# Nanobody substitutions against cystatin-B

The target is cystatin-B from Anguilla: MGHIVGYHCPFTCDPKHCAVSKFSLIIMPLCGGTGAPQDATPEVQKICDEIKSQSEEDAGKKFDDFKAKSFASQVVAGTNYFIKVHVGGDDYVHLCVHRPLPCANQPLKLLRQETGKLHHEPIGYF

The starting nanobody, numbered sequentially along the chain, is: EVQLVESGGGQVETGGSLRLSCQASGSISNGLQMAWFRQRPGKEREFVATIAMRDDTTTYGSSVKGRFTISRDNAKSTVYLQMNSLKPEDTAVYYCYAEQGALRSWGQGTQVTVSS

A model of the two together, with the target as the first chain:
Amino acid sequence: MGHIVGYHCPFTCDPKHCAVSKFSLIIMPLCGGTGAPQDATPEVQKICDEIKSQSEEDAGKKFDDFKAKSFASQVVAGTNYFIKVHVGGDDYVHLCVHRPLPCANQPLKLLRQETGKLHHEPIGYF
Amino acid sequence: EVQLVESGGGQVETGGSLRLSCQASGSISNGLQMAWFRQRPGKEREFVATIAMRDDTTTYGSSVKGRFTISRDNAKSTVYLQMNSLKPEDTAVYYCYAEQGALRSWGQGTQVTVSS
Repeated sequence: MGHIVGYHCPFTCDPKHCAVSKFSLIIMPLCGGTGAPQDATPEVQKICDEIKSQSEEDAGKKFDDFKAKSFASQVVAGTNYFIKVHVGGDDYVHLCVHRPLPCANQPLKLLRQETGKLHHEPIGYF
Repeated sequence: EVQLVESGGGQVETGGSLRLSCQASGSISNGLQMAWFRQRPGKEREFVATIAMRDDTTTYGSSVKGRFTISRDNAKSTVYLQMNSLKPEDTAVYYCYAEQGALRSWGQGTQVTVSS
């Protein structure tokens, strides 16, 4: 079985949508609709700038660099962003950030973070 | 930037059906995600439905699940909302929503009015 069932998301999702290909096993639990990973944009960097203090508090350290590199997203009641962020040297963090709709007038929320990531590790859902 | 054009709104009796459509245009990438929201009188804008453009995974708001169906036409960058068993409380402005590169885009909205 090539599927990994370890991803959890705040919305109900079907982890079996990622099918085994003819020549490889591809496992991707999908939740609430998925987009392919993309290069970061200025808008994604604005999200990172806003969430930086929560990321530092959760990581227990300050980051001198906080540059978004890539992201993926899922539309829910708001949007969950999965962002790969360069924090200096060969050190990266992966963020899961919830952005509410503007009409909800609520701040961004850091849902999860993985620290100690490396340059070659792609952003994904976690 | 993505532009959105909704159509298909109108007036219908309780129990009736309408089909909304929304076509996206402009700078479209494979990361585009589309959804429907609505704003009922005196209420905040609320989520109705979304469909993943990559894998057809659908999600619905609880008040519309089982009555509304979202679908898409990838060749046209278009999503549809089939609304069945309409109730007066479904009266709202329905907005198409798109997100790409963390940039949010809204349509102008289309009025749906469900009469008793």

All structures and binding effects described here are computed predictions, not measurements.

## 1. Y97L, E99T, L103I

All three positions lie in the binder's CDR3. Y97 rests on the target's V75, E99 hydrogen-bonds to its T79 and Y81, and L103 lies against its E43. The mutant ranks far worse than the starting design, with no reliable pose. Threonine may be too short to replace E99, though the substitutions cannot be separated.

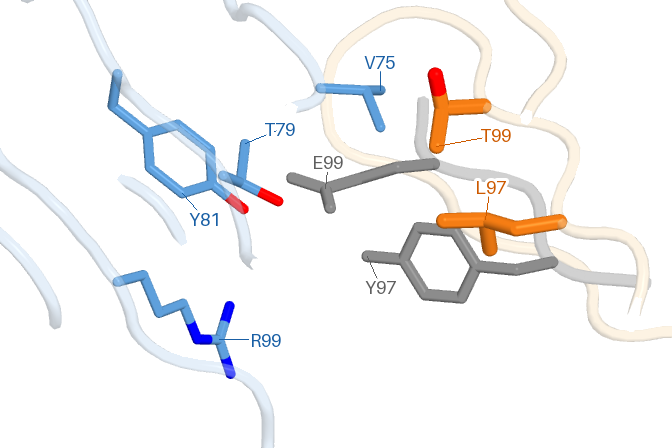
E99T and Y97L near target V75, T79 and Y81, with old side chains gray, new ones orange and target residues blue. Here and below, any dashes link polar atoms that lie close in one sampled model; a bond that most other predictions lack is treated as absent in the text.

## 2. D55N, E99Q, G101A

D55 in CDR2 has no consistent contact, E99 bonds to the target's T79 and Y81, and G101 makes a backbone hydrogen bond to target T41. The predicted loss is large, and placement is uncertain. Glutamine keeps glutamate's length, so the missing charge may matter.

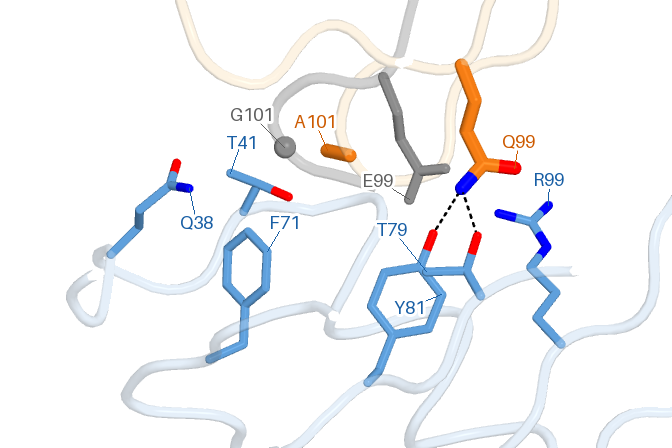
E99Q and G101A near target T41, T79 and Y81.

## 3. G31L, Q33H, A102W

In CDR1, G31 grazes the target's Q38, while Q33 hydrogen-bonds to its S73 and touches its V75. A102 sits against target E43 and Y81, its backbone bonded to target R99. This mutant comes out far behind in the prediction, without a dependable pose. Tryptophan plausibly overfills the alanine's space.

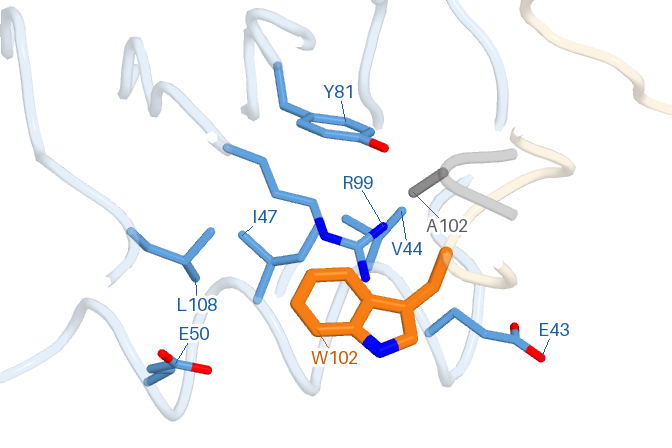
A102W among target E43, V44, Y81 and R99.

## 4. D55T, E99Y

D55 holds no steady contact, whereas E99 engages the hydroxyls of target T79 and Y81. The pair ranks far worse and cannot be placed confidently. Exchanging a carboxylate for a bulky ring is the likelier cause.

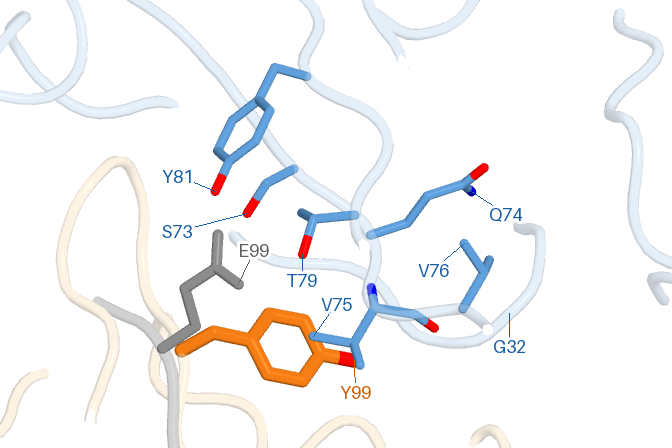
E99Y, overlaid on the earlier pose, near target V75, T79 and Y81.

## 5. R54F, T57Q, A102K

In CDR2, R54 touches the target's A36 and T57 its G33; A102 nestles against target E43 and Y81. A large predicted loss follows, with no trustworthy pose. Lysine could in principle pair with E43, but may be too long for this spot.

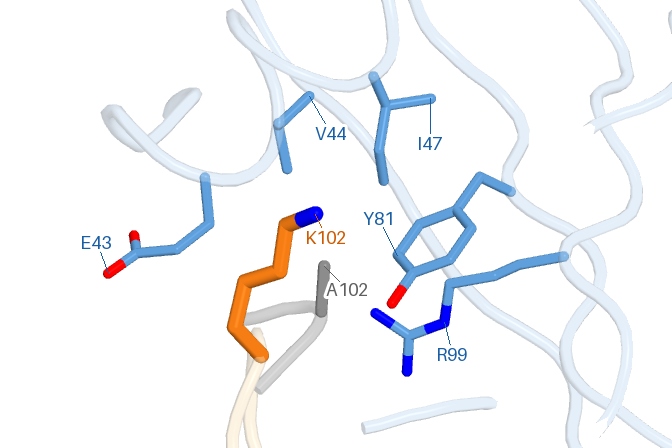
A102K among target E43, Y81 and R99.

## 6. A52N, R104F

A52 in CDR2 touches the target's G33. R104 in CDR3 hydrogen-bonds to the backbone of target R99 and P100 and leans on P102, bringing its charge close to R99's. The mutant ranks worse, and its pose is unresolved. Phenylalanine removes the like charge but cannot make those bonds; asparagine may also crowd position 52.

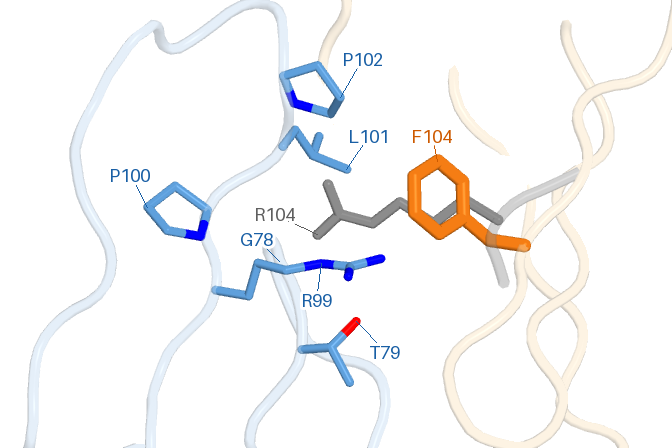
R104F, overlaid on the earlier pose, beside target R99, P100 and P102.

## 7. G31Q, Q33F, E99D

G31 brushes the target's Q38, Q33 bonds to its S73, and E99 to its T79 and Y81. Binding is predicted to be much weaker, with no settled pose. Aspartate retains the charge with less reach, and phenylalanine has no hydrogen-bonding group, so either could be responsible.

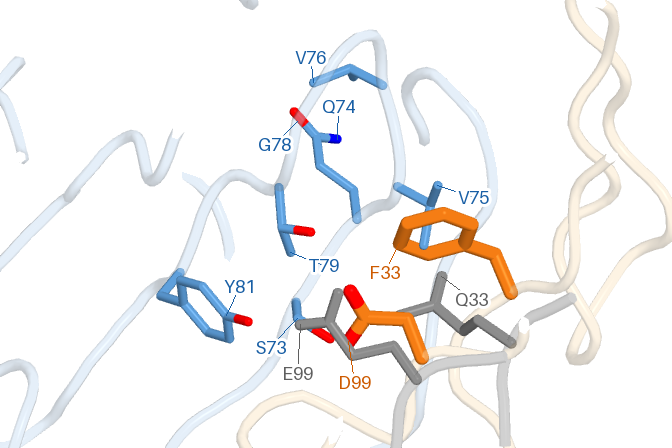
Q33F and E99D, overlaid on the earlier pose, near target S73, T79 and Y81.

## 8. L32D, G101T, R104Q

L32 in CDR1 has no stable contact, G101 bonds through its backbone to target T41, and R104 lies along target R99 and P102. The mutant ranks better and becomes the running best.

The pose shifts. T101 meets the target's T41 and F71, Q104 stays against its R99, and D32 skims its S73, V75 and Y81. The binder's Q33 trades target S73 for T79, and framework F37 and F47 gain target P102 and L101, respectively. Relief of the arginine repulsion and added packing at 101 are both plausible contributors.

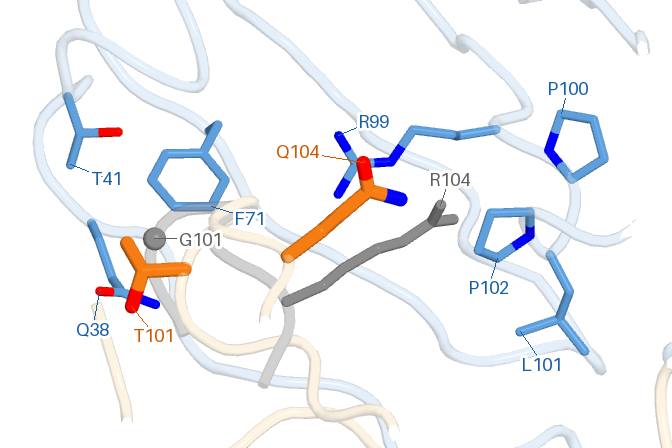
R104Q and G101T near target T41, F71 and R99.

## 9. T59I, Y97V

T59 in CDR2 lightly touches the target's F11 and A77, and Y97 now rests on its P102. The mutant falls far behind the running best in the prediction and lacks a reliable pose. Valine probably cannot replace the ring's broad contact with proline.

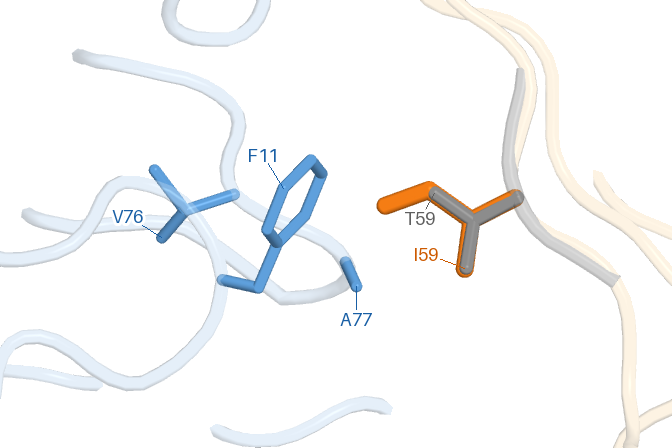
T59I, overlaid on the earlier pose, near target F11 and A77.

## 10. Y97V, A102W, Q104E

Y97 contacts the target's P102, A102 its E43, Y81 and R99, and Q104 its R99. The result ranks far worse, with placement uncertain. Y97V and A102W have each appeared in earlier losses, so this says little about placing glutamate beside R99.

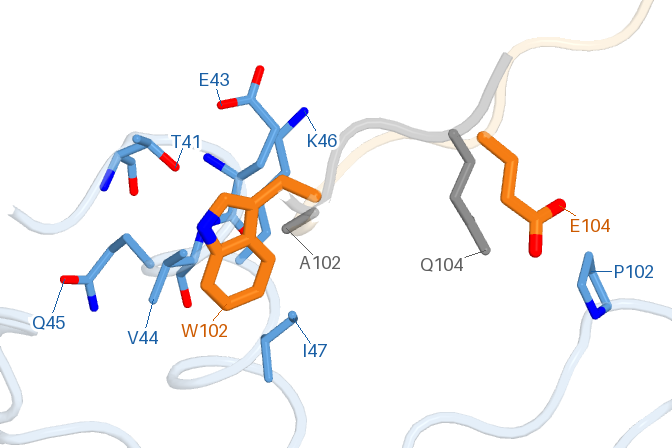
A102W and Q104E, overlaid on the earlier pose, near target E43, V44 and P102.

## 11. D32L, D55K

D32 skims the target's S73, V75 and Y81, while D55 here hydrogen-bonds to the backbone of target G33. The mutant is predicted to bind more weakly. L32 presses against target S73 and Y81, K55 only grazes target G32, and the binder's R54 loses a bond to S73. Added packing apparently fails to make up for the lost polar interactions.

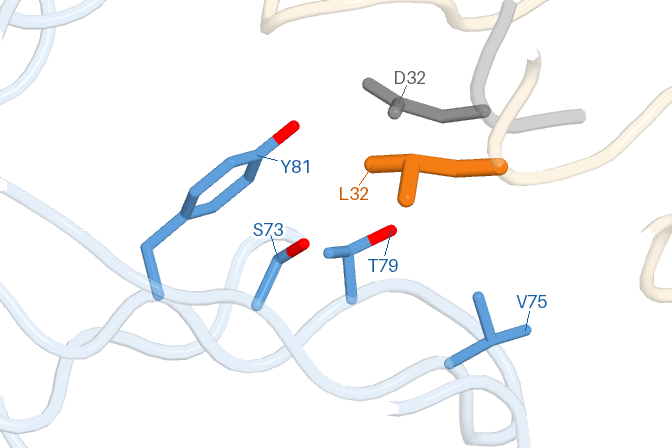
D32L beside target S73, V75 and Y81.

## 12. Q33R, Q100Y

Q33 touches the target's V75 and hydrogen-bonds to its T79 and G78 backbone. Q100 in CDR3 has no steady contact. The predicted gain is large, and this becomes the running best.

R33 lies across target V75 and L101 and bonds to the backbone of V76 and G78; arginine's reach and hydrogen-bond donors suit a loop's carbonyls. Framework R45 gains target C103, although the binder's E99 loses its bond to target Y81 and a salt bridge to target R99. Y100 makes no lasting contact, so R33 is the likelier source, but it is not tested alone.

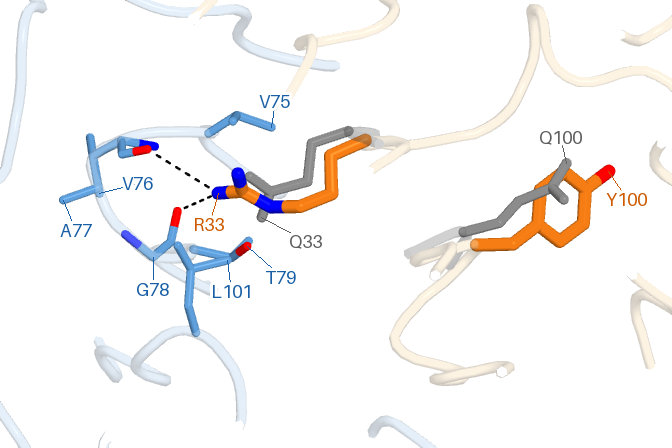
Q33R and Q100Y, with target V75, V76, G78 and L101.

## 13. N30S, M53I, D56G

N30 in CDR1 and M53 and D56 in CDR2 have no consistent target contacts. The mutant ranks about level with the running best and is not kept. The replacements also stay clear of the target, which probably explains the tolerance.

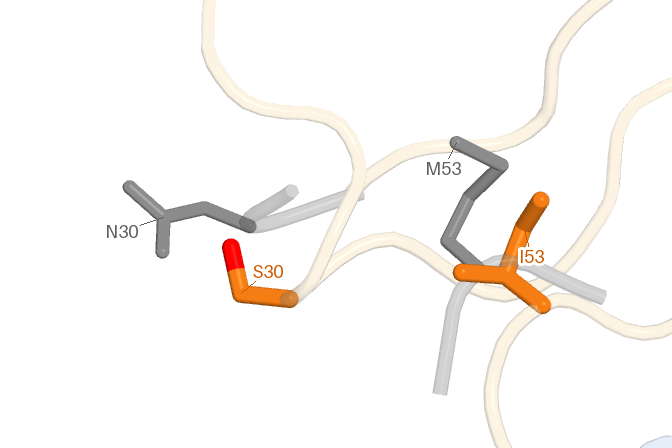
N30S and M53I, with no target residue close enough to draw.

## 14. D32E, M53I, L103Q

D32 here hydrogen-bonds to the target's S73, M53 stays off the interface, and L103 lies against target E43. The mutant comes out ahead in the prediction and takes over as the running best.

The longer E32 reaches target T79 and Y81, bonding to the latter. Q103 keeps the E43 contact and adds a hydrogen bond, and the binder's R33 gains one to T79. I53 remains out of contact, so better polar pairing at 32, 103 or both likely explains the gain.

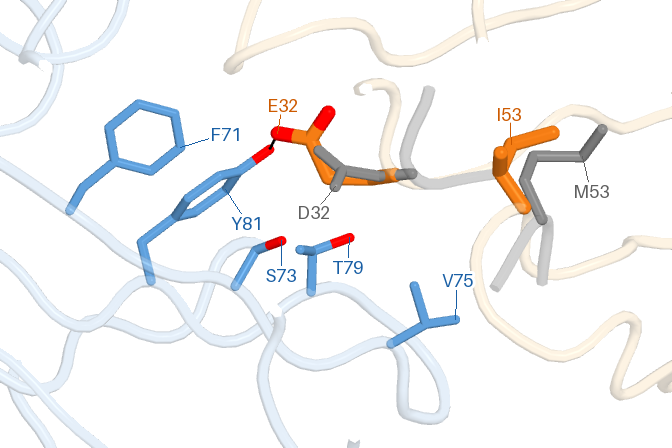
D32E and M53I, with target S73, T79 and Y81.

## 15. N30D, Y97N, T101I

N30 grazes the target's Q38, Y97 rests on its P102, and T101 touches its F71 while bonding through the backbone to its T41. This mutant ranks far worse. D30 has no steady contact, N97 scarcely reaches P102, and I101 sits loosely, without the T41 bond. The binder's E32 also swaps target Y81 for S73. A loosened CDR3 is a reasonable explanation.

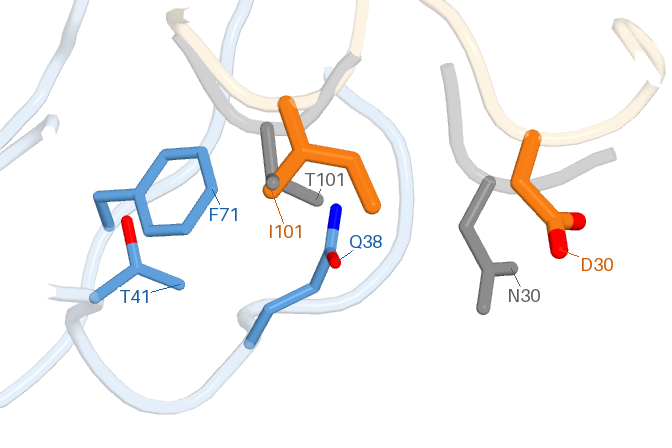
T101I and N30D, with target Q38, T41 and F71.

## 16. E32L, R33F, Q103K

E32 bonds to the target's Y81, R33 to its V76, G78 and T79, and Q103 to its E43. The prediction shows a large loss. L32 touches target S73, and F33 keeps the V75 and L101 packing, but neither side chain can hydrogen-bond. K103 forms a salt bridge with E43, and the binder's E99 regains target Y81 and R99, yet these apparently cannot offset the lost CDR1 bonds.

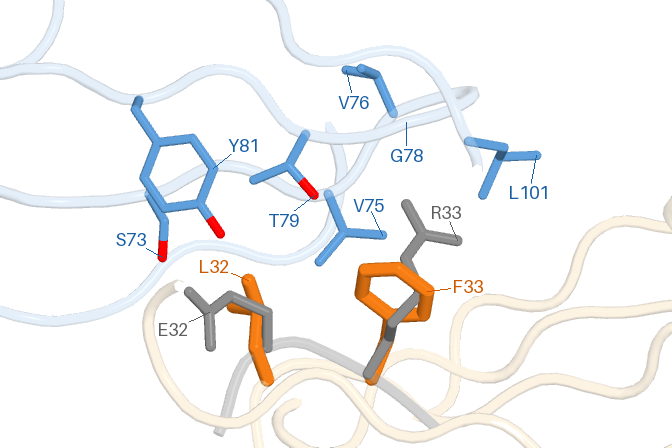
R33F and E32L near target V75, V76, G78 and Y81.

## 17. R54P, A102P, Q103L

R54 touches the target's T34. A102 fits against target E43, V44 and Y81 with its backbone bonded to R99, and Q103 bonds to E43. The mutant ranks far worse, with no credible pose. Proline lacks a backbone NH and may distort either loop, while leucine gives up the bond to E43.

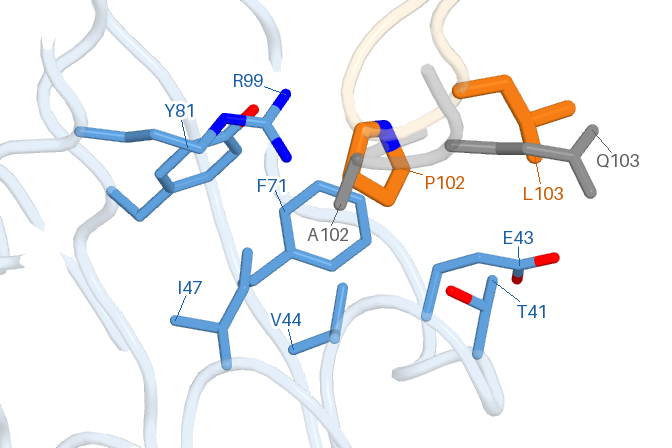
A102P and Q103L among target E43, V44, Y81 and R99.

## What the target asks of a binder

The best design overall is mutant 14, carrying L32E, Q33R, M53I, Q100Y, G101T, L103Q and R104Q. It ranks far better than the start, with a confidently predicted interface.

Its sequence is: EVQLVESGGGQVETGGSLRLSCQASGSISNGERMAWFRQRPGKEREFVATIAIRDDTTTYGSSVKGRFTISRDNAKSTVYLQMNSLKPEDTAVYYCYAEYTAQQSWGQGTQVTVSS

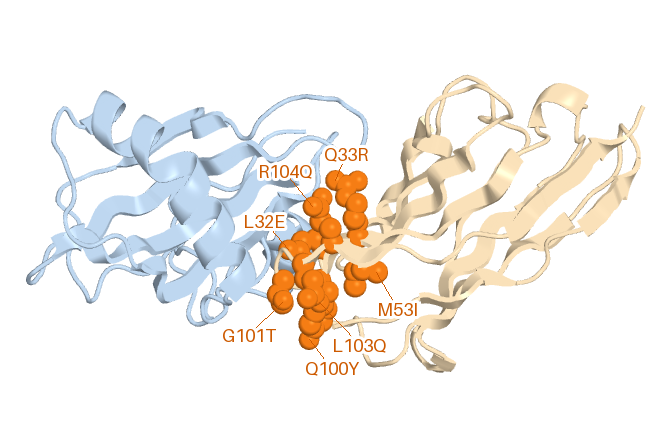
The final complex, with the target pale blue, the binder pale orange and side chains that differ from the start as orange spheres.

The predictions favor polar contacts from CDR1: an acidic residue at 32, reaching the target's Y81, and arginine at 33 for the backbone of its V76–G78 loop. In CDR3 they favor glutamate at 99 for target T79, threonine at 101 for T41 and F71, a small alanine at 102, and glutamines at 103 and 104 for target E43 and R99. The binder's aromatic F37, F47, Y97 and W106 cover the target's L101 and P102, while binder positions 30, 53 and 56 appear tolerant.

They disfavor replacing E99, shrinking Y97, putting bulk or proline at 102, and trading CDR1's hydrogen bonds for hydrophobic contact. Because every mutant combines substitutions, each of these preferences remains an inference.